Client: The target is a flavin reductase family protein from the Terrabacteria group: MPGGAVDTTREFRNAMGRFATGITVVSTQVDGKVHGMTANGFMSVSLSPRLVLVSIREEARIRGLLERSGTYGVSVLSRGHRLVSDHFAGRRGAPPPDGFVELEGVPVVADALTHLAARIVAIHPAGDHLLYLGEVLDFAERQGEPLIFHGGRYRELGAETDARVIWHELSNTWF

The starting antibody Fv, numbered sequentially along each chain, is: VH: EVQLVESGGGLVQPGGSLRLSCAASGYTSSKGIIHWVRQAPGKGLEWVARVTQDSGDTSYNQKFKGRFTLSVDNSKNTAYLQMNSLRAEDTAVYYCARGTLRWWGQGTLVTVSS VL: DIQMTQSPSSLSASVGDRVTITCRSSQSLSTIVVVNYLHWYQQKPGKAPKLLIYTFSNLKSGVPSRFSGSGSGTDFTLTISSLQPEDFATYFCSQDNFLSSTFGQGTKVEIK

Co-folded model of the target and the binder:
Amino acid sequence: MPGGAVDTTREFRNAMGRFATGITVVSTQVDGKVHGMTANGFMSVSLSPRLVLVSIREEARIRGLLERSGTYGVSVLSRGHRLVSDHFAGRRGAPPPDGFVELEGVPVVADALTHLAARIVAIHPAGDHLLYLGEVLDFAERQGEPLIFHGGRYRELGAETDARVIWHELSNTWF
Amino acid sequence: EVQLVESGGGLVQPGGSLRLSCAASGYTSSKGIIHWVRQAPGKGLEWVARVTQDSGDTSYNQKFKGRFTLSVDNSKNTAYLQMNSLRAEDTAVYYCARGTLRWWGQGTLVTVSS
Amino acid sequence: DIQMTQSPSSLSASVGDRVTITCRSSQSLSTIVVVNYLHWYQQKPGKAPKLLIYTFSNLKSGVPSRFSGSGSGTDFTLTISSLQPEDFATYFCSQDNFLSSTFGQGTKVEIK
């Protein structure tokens, strides 16, 4: 491989990888068939109305399916979901052991930490990606530790530090 | 399977008030979106308003703004439609529906008559 | 608000007939910025409306394949390819953009 093009893209990805994220499966259903894609390009956007955003490469198979259905599910993966993450990233992995369930008619990974169903309200082209702004139709969560992505690798959540977050005083900083 | 049950319909005099309830069950949480849609006898469907159950975030058909108010019960998976200053033309079956109007209740009849 | 106009208001048809119902919006339905969605519903007497087709042309799970939706811009069509006895009902189109929803006036399909 020519080193110049790889070095440029890799350098940017390395810089972005310093920002630790969770991992999600973004999913939808078209013609009775569930489609999913592993993504960390997810963010919360607004509390009122409740809005979220997913960033999908324009070449991704799921892109056109999202536009056909008008909806997407977001499943926040737990520490035990590494193989599920690999599976929906197009690597050798395993499908979710308990499959999908529906929330508001939208498929979500049954044993995920967070289930979120969204209706697409705007689509914004953004370079080689499309941004899918979604209004949250419903959500649910359960206890558990997340699967973490950092430095291009799966990680576990570390020990809690001696931190007292006074979230009332930091509400403008935190979502 | 989402289930929705309306209640609170009945006979009321012009100028009166009535509060409708919509209770949801199934794989849903108290964080979903509930709509109200009405249908006058022999007429079509008319969207009234929607509310996000736990946050109370609302959007109204402009036709009803000021007379109809949505609220939520923070103790249960229930939304309310408060209808004030009722008129004969408000006589209708009132349905609640969820999400993208995918699941509907059975409807509750409101009759406004002297 | 976007007004939805259906036609015809009623029609009579026989079992096996091809039936078409049209829906026109007062302005073009956007699919990119502030997405506007078109849906079709079936309502039988004394029953709540039932979703048939969502997001222009997608069949809801369990809806027979004789139902189809088509159209874009301002003009949309529901087609029943071969009318069955259980299809006698009133049909509504709707649009929604999460700020509001509006419905067409309905089309009553009656047995001849």

Consultant: All structures and changes in binding discussed here are computed, not measured.

Client: What does H:T52E do, in the heavy chain's CDR-H2? H:Thr52 grazes the target's Arg50.

Consultant: It is predicted to be highly damaging, and no reliable pose emerges. Glutamate might seem to suit an arginine, but a longer, charged side chain may not fit here.

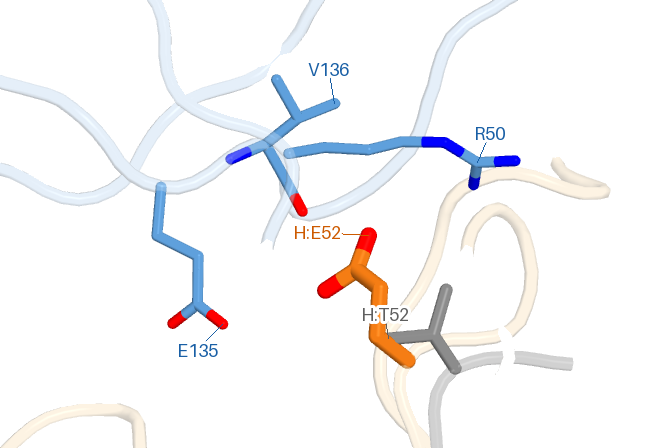
H:T52E overlaid on the starting pose near Arg50, Glu135 and Val136, with the old side chain gray, the new one orange and target residues blue. Throughout, dashed lines are the polar contacts of just the one model drawn; the discussion ignores those that don't recur across predictions.

Client: And L:Y37S, in the light chain's CDR-L1? L:Tyr37 lies against the target's Gly70, Arg119 and Ile120, and hydrogen-bonds to the Ile120 backbone.

Consultant: This is predicted to strengthen binding, so the mutant becomes the template, the design that further replacements build on. Serine only brushes Arg119, but L:Val35 now meets Ile120. Removing the ring may let the loop settle against that target strand.

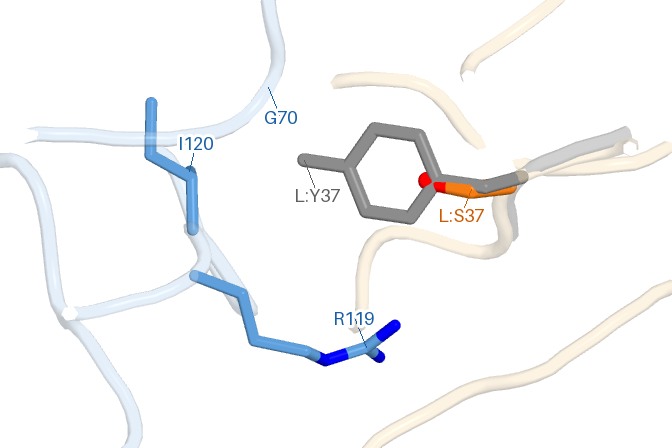
L:Y37S with the target's Gly70, Arg119 and Ile120.

Client: What about H:R50N? The binder's H:Arg50 forms a salt bridge with the target's Glu135.

Consultant: Binding is predicted to weaken sharply, with no dependable pose. Asparagine is shorter and neutral, so it presumably cannot replace that charge pair.

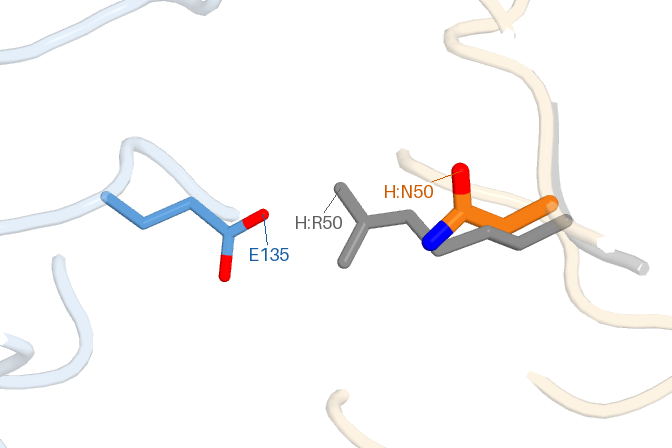
H:R50N with the target's Glu135.

Client: H:Ser55 only skims the target's Arg50. How does H:S55G fare?

Consultant: The prediction is a large loss of binding. Glycine makes no lasting contact. H:Tyr27, H:Gly32 and H:Asp57 gain contacts, while L:Val35 leaves the target's Ile120 and Ala122. A more flexible CDR-H2 may shift the whole fit.

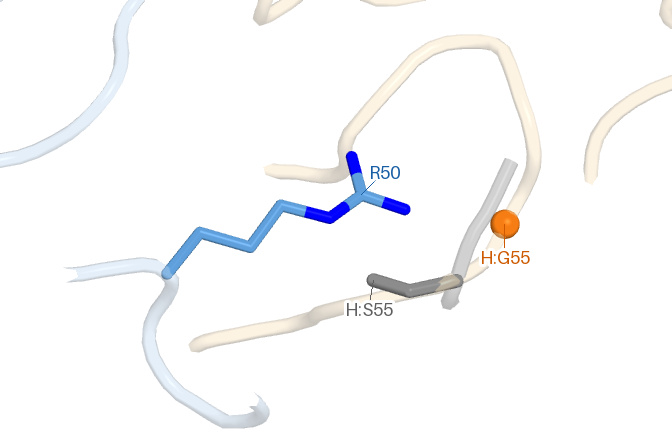
H:S55G with the target's Arg50.

Client: In CDR-H3, H:Arg98 makes salt bridges to the target's Glu104 and Asp138. What happens with H:R98V?

Consultant: Valine is predicted to be severely damaging, and the pose becomes uncertain. This acidic patch probably needs a long, positive partner.

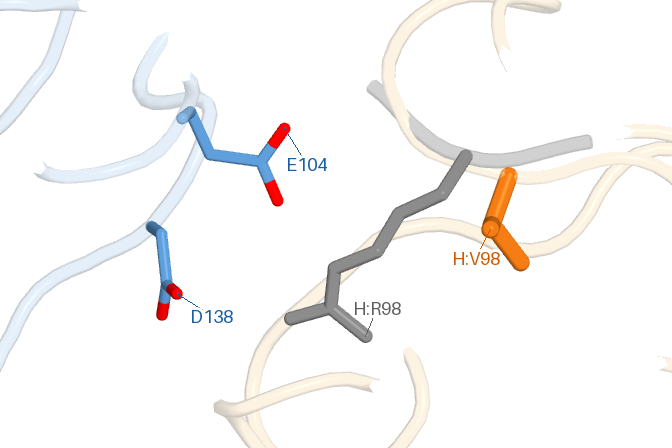
H:R98V with the target's Glu104 and Asp138.

Client: And H:G32K, in CDR-H1? H:Gly32 lightly touches the target's Leu137 and Asp138.

Consultant: It is predicted to be tolerated, without a gain, so the template stays. Lysine pairs with Glu104 and Asp138, but H:Arg98 loses its bridge to Asp138. The new charge seems to compete for a partner already served.

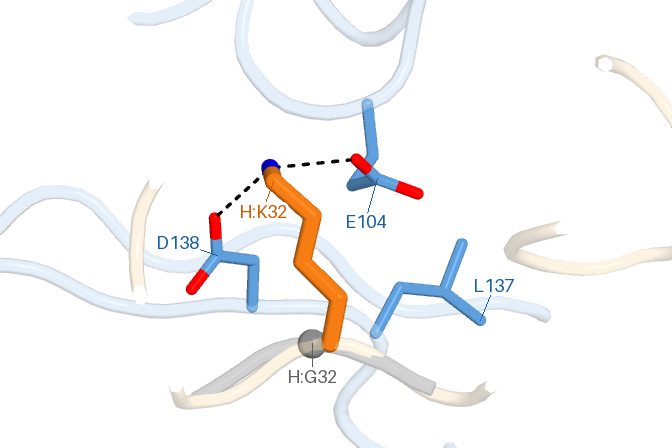
H:G32K with the target's Glu104, Leu137 and Asp138.

Client: Consider H:I33L/L:I32N. H:Ile33 rests on the target's Leu137, and L:Ile32 on its Ile123.

Consultant: Predicted binding is about the same, and neither is kept. Leucine holds on to Leu137, while asparagine hardly reaches Ile123. H:Tyr27 and H:Ser29 gain contacts as L:Val35 loses Ile120, so the changes may offset each other.

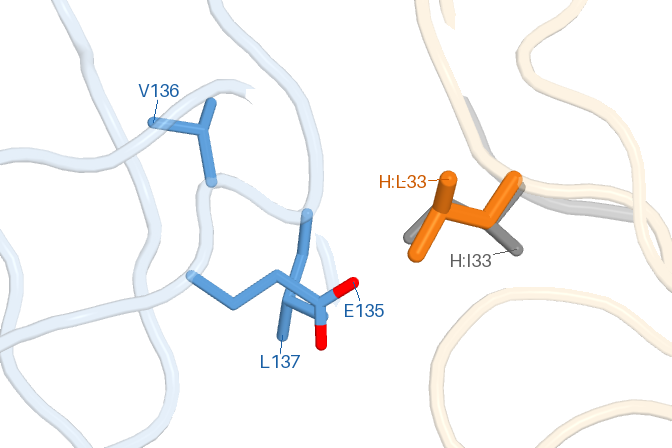
The H:I33L replacement with the target's Glu135, Val136 and Leu137.

Client: What of L:F98T, in CDR-L3? L:Phe98 lies against the target's Pro49, Val121 and Glu135.

Consultant: Threonine is predicted to be tolerated, leaving the template unchanged. It retains Pro49 and Glu135 but gives up Val121, suggesting that the ring is dispensable.

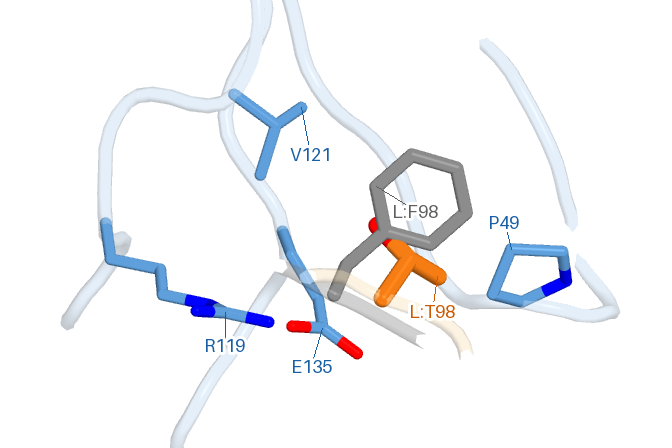
L:F98T with the target's Pro49, Arg119, Val121 and Glu135.

Client: How about H:I33L/L:V34I? H:Ile33 sits on the target's Leu137, and L:Val34 grazes Val121 and Ala122.

Consultant: This pair is predicted to weaken binding. Leucine now only brushes Leu137 and its neighbors, and isoleucine only Val121. H:Lys31 gains a backbone hydrogen bond to the target's Arg50, while L:Val35 loses Ile120. H:I33L is tolerated with a different partner, which casts suspicion on L:V34I, but neither appears alone.

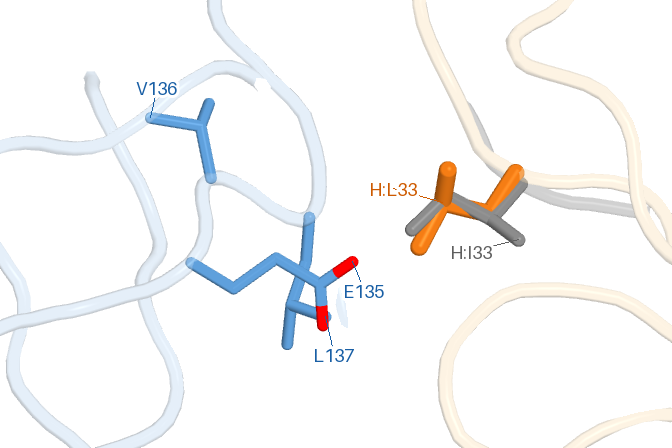
The H:I33L replacement in this mutant, with the target's Glu135, Val136 and Leu137.

Client: And L:S37L/L:D96Y? L:Ser37 brushes the target's Arg119, with which L:Asp96 forms a salt bridge.

Consultant: Together they are predicted to be very damaging, with no trustworthy pose. Lost charge pairing, added bulk around Arg119, or both could be responsible.

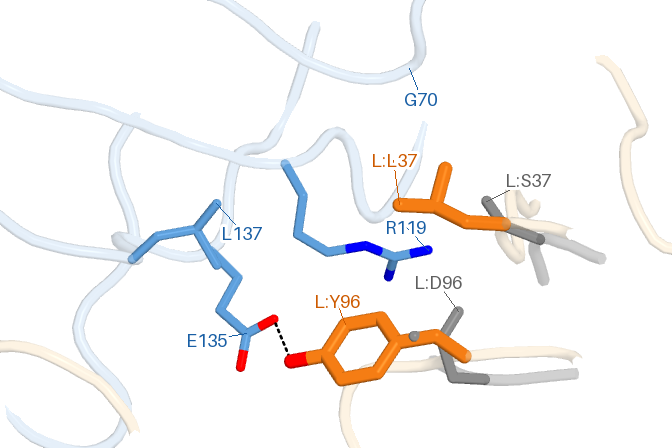
L:S37L/L:D96Y with the target's Gly70, Arg119, Glu135 and Leu137.

Client: H:Asp54 has a salt bridge to the target's Arg50. What does H:D54S do?

Consultant: It is predicted to weaken binding greatly, and the model finds no convincing pose. Serine can hydrogen-bond, but the negative charge is probably what matters.

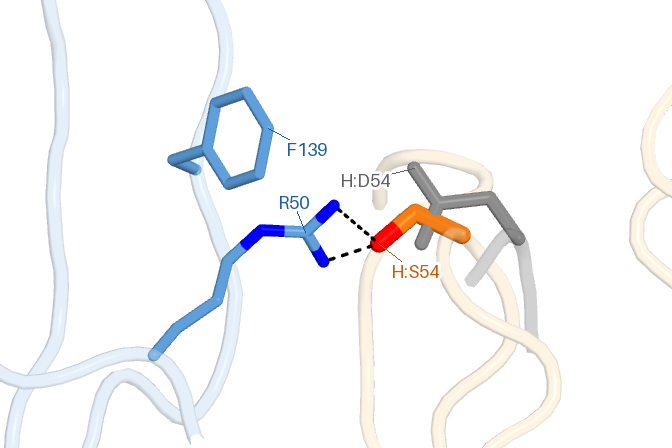
H:D54S with the target's Arg50 and Phe139.

Client: What about L:I32G? L:Ile32 leans on the target's Ile123.

Consultant: Glycine is predicted to be advantageous, and this mutant becomes the template. It makes no lasting contact itself, but backbone hydrogen bonds appear from H:Ser29 to the target's Asp138 and from L:Asp96 to Arg119. Asparagine here brings no gain in its paired mutant, so the benefit may come from glycine's backbone freedom.

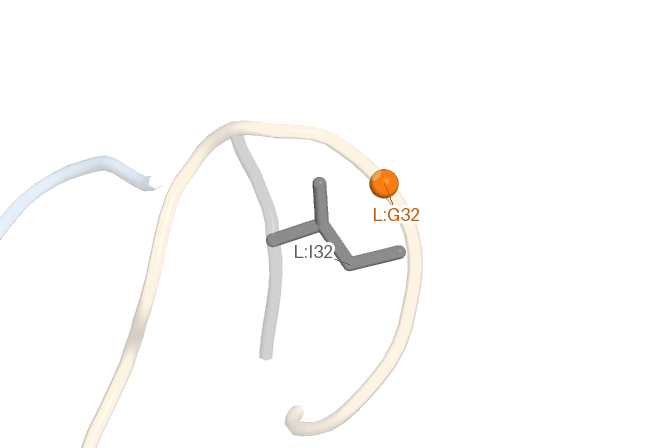
L:I32G with the two designs superimposed and no target residue near enough to draw.

Client: L:Val33 makes a backbone-to-backbone hydrogen bond with the target's Ile123 and contacts His124. How does L:V33E fare?

Consultant: It is predicted to be tolerated but no better, so valine stays. Glutamate still meets His124, although the Ile123 bond goes, as does L:Asp96's backbone bond to Arg119. The contacts do not explain why these losses cost so little.

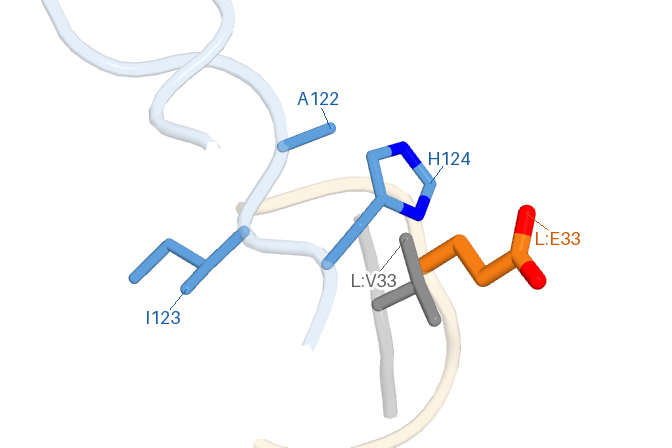
L:V33E with the target's Ala122, Ile123 and His124.

Client: And H:T52V/H:D57S? H:Thr52 grazes the target's Arg50, while H:Asp57 lies against Ser48 and hydrogen-bonds to it.

Consultant: A steep fall in binding is predicted. Valine still grazes Arg50, but serine loses the Ser48 bond. H:Ile33 leaves Leu137 and L:Asp96 loses its backbone bond to Arg119, though H:Gly99 gains one to Glu104. Either replacement could be disturbing CDR-H2's polar contacts.

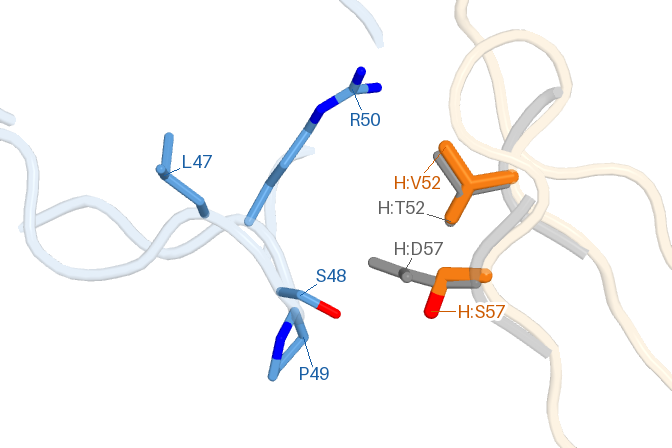
H:T52V/H:D57S with the target's Leu47, Ser48, Pro49 and Arg50.

Client: What about H:T100I/L:N97Y? H:Thr100 contacts the target's Arg119 and Leu137, and the backbone of L:Asn97 hydrogen-bonds to Arg119.

Consultant: The pair is predicted to strengthen binding and becomes the template. Isoleucine keeps only Leu137, and tyrosine just brushes Arg119. L:Leu99 now packs against Glu135 and Leu137, while H:Ile33 loses Leu137. Better nonpolar cover of Leu137 is a plausible reason, but neither replacement can be credited alone.

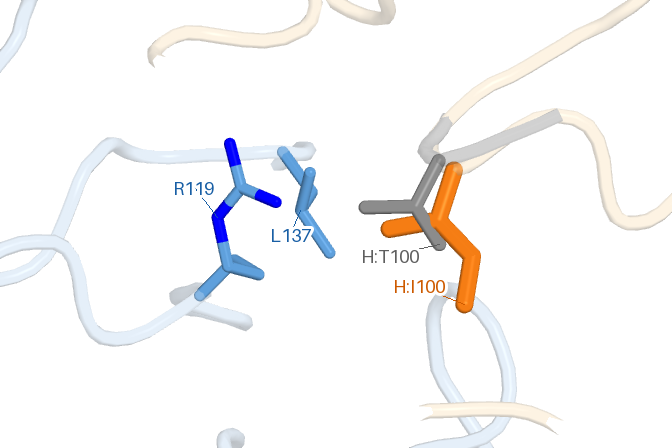
The H:T100I replacement with the target's Arg119 and Leu137.

Client: Which design is best overall?

Consultant: The one carrying L:Y37S/L:I32G/H:T100I/L:N97Y, which has a confidently modelled interface and is predicted to bind far better than the start: VH: EVQLVESGGGLVQPGGSLRLSCAASGYTSSKGIIHWVRQAPGKGLEWVARVTQDSGDTSYNQKFKGRFTLSVDNSKNTAYLQMNSLRAEDTAVYYCARGILRWWGQGTLVTVSS VL: DIQMTQSPSSLSASVGDRVTITCRSSQSLSTGVVVNSLHWYQQKPGKAPKLLIYTFSNLKSGVPSRFSGSGSGTDFTLTISSLQPEDFATYFCSQDYFLSSTFGQGTKVEIK

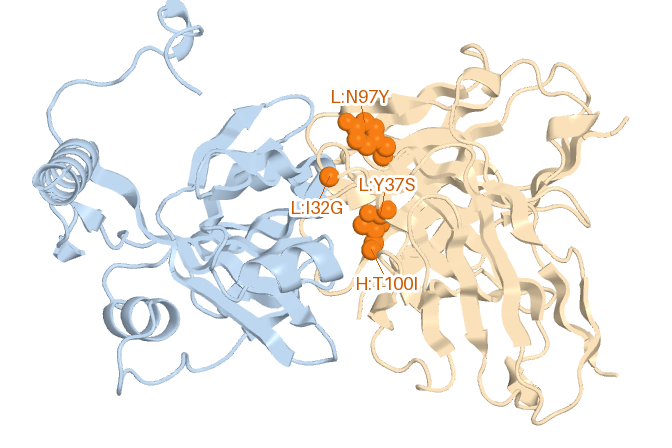
The final complex, target pale blue and binder pale orange, with side chains that differ from the start as orange spheres.

Client: So what does this target want from a binder?

Consultant: The predictions favor matched charges above all: H:Arg50 for the target's Glu135, H:Arg98 for Glu104 and Asp138, and H:Asp54 for the target's Arg50. L:Asp96 probably belongs with them, opposite Arg119.

They also favor a small serine at L:37, which hydrogen-bonds to Arg119 in the final model, and glycine at L:32. In that loop, the backbones of L:Val33 and L:Val35 pair with the target's Ile123 and Val121. Nonpolar H:Ile100 and L:Leu99 cover Leu137, with L:Tyr97 kept as part of the same change.

They argue against neutralizing the charge pairs or disturbing CDR-H2 at H:Thr52, H:Ser55 and possibly H:Asp57, where even residues with faint contacts matter. Extra positive charge at H:32 brings no predicted gain, while L:33 and L:98 leave room for variation.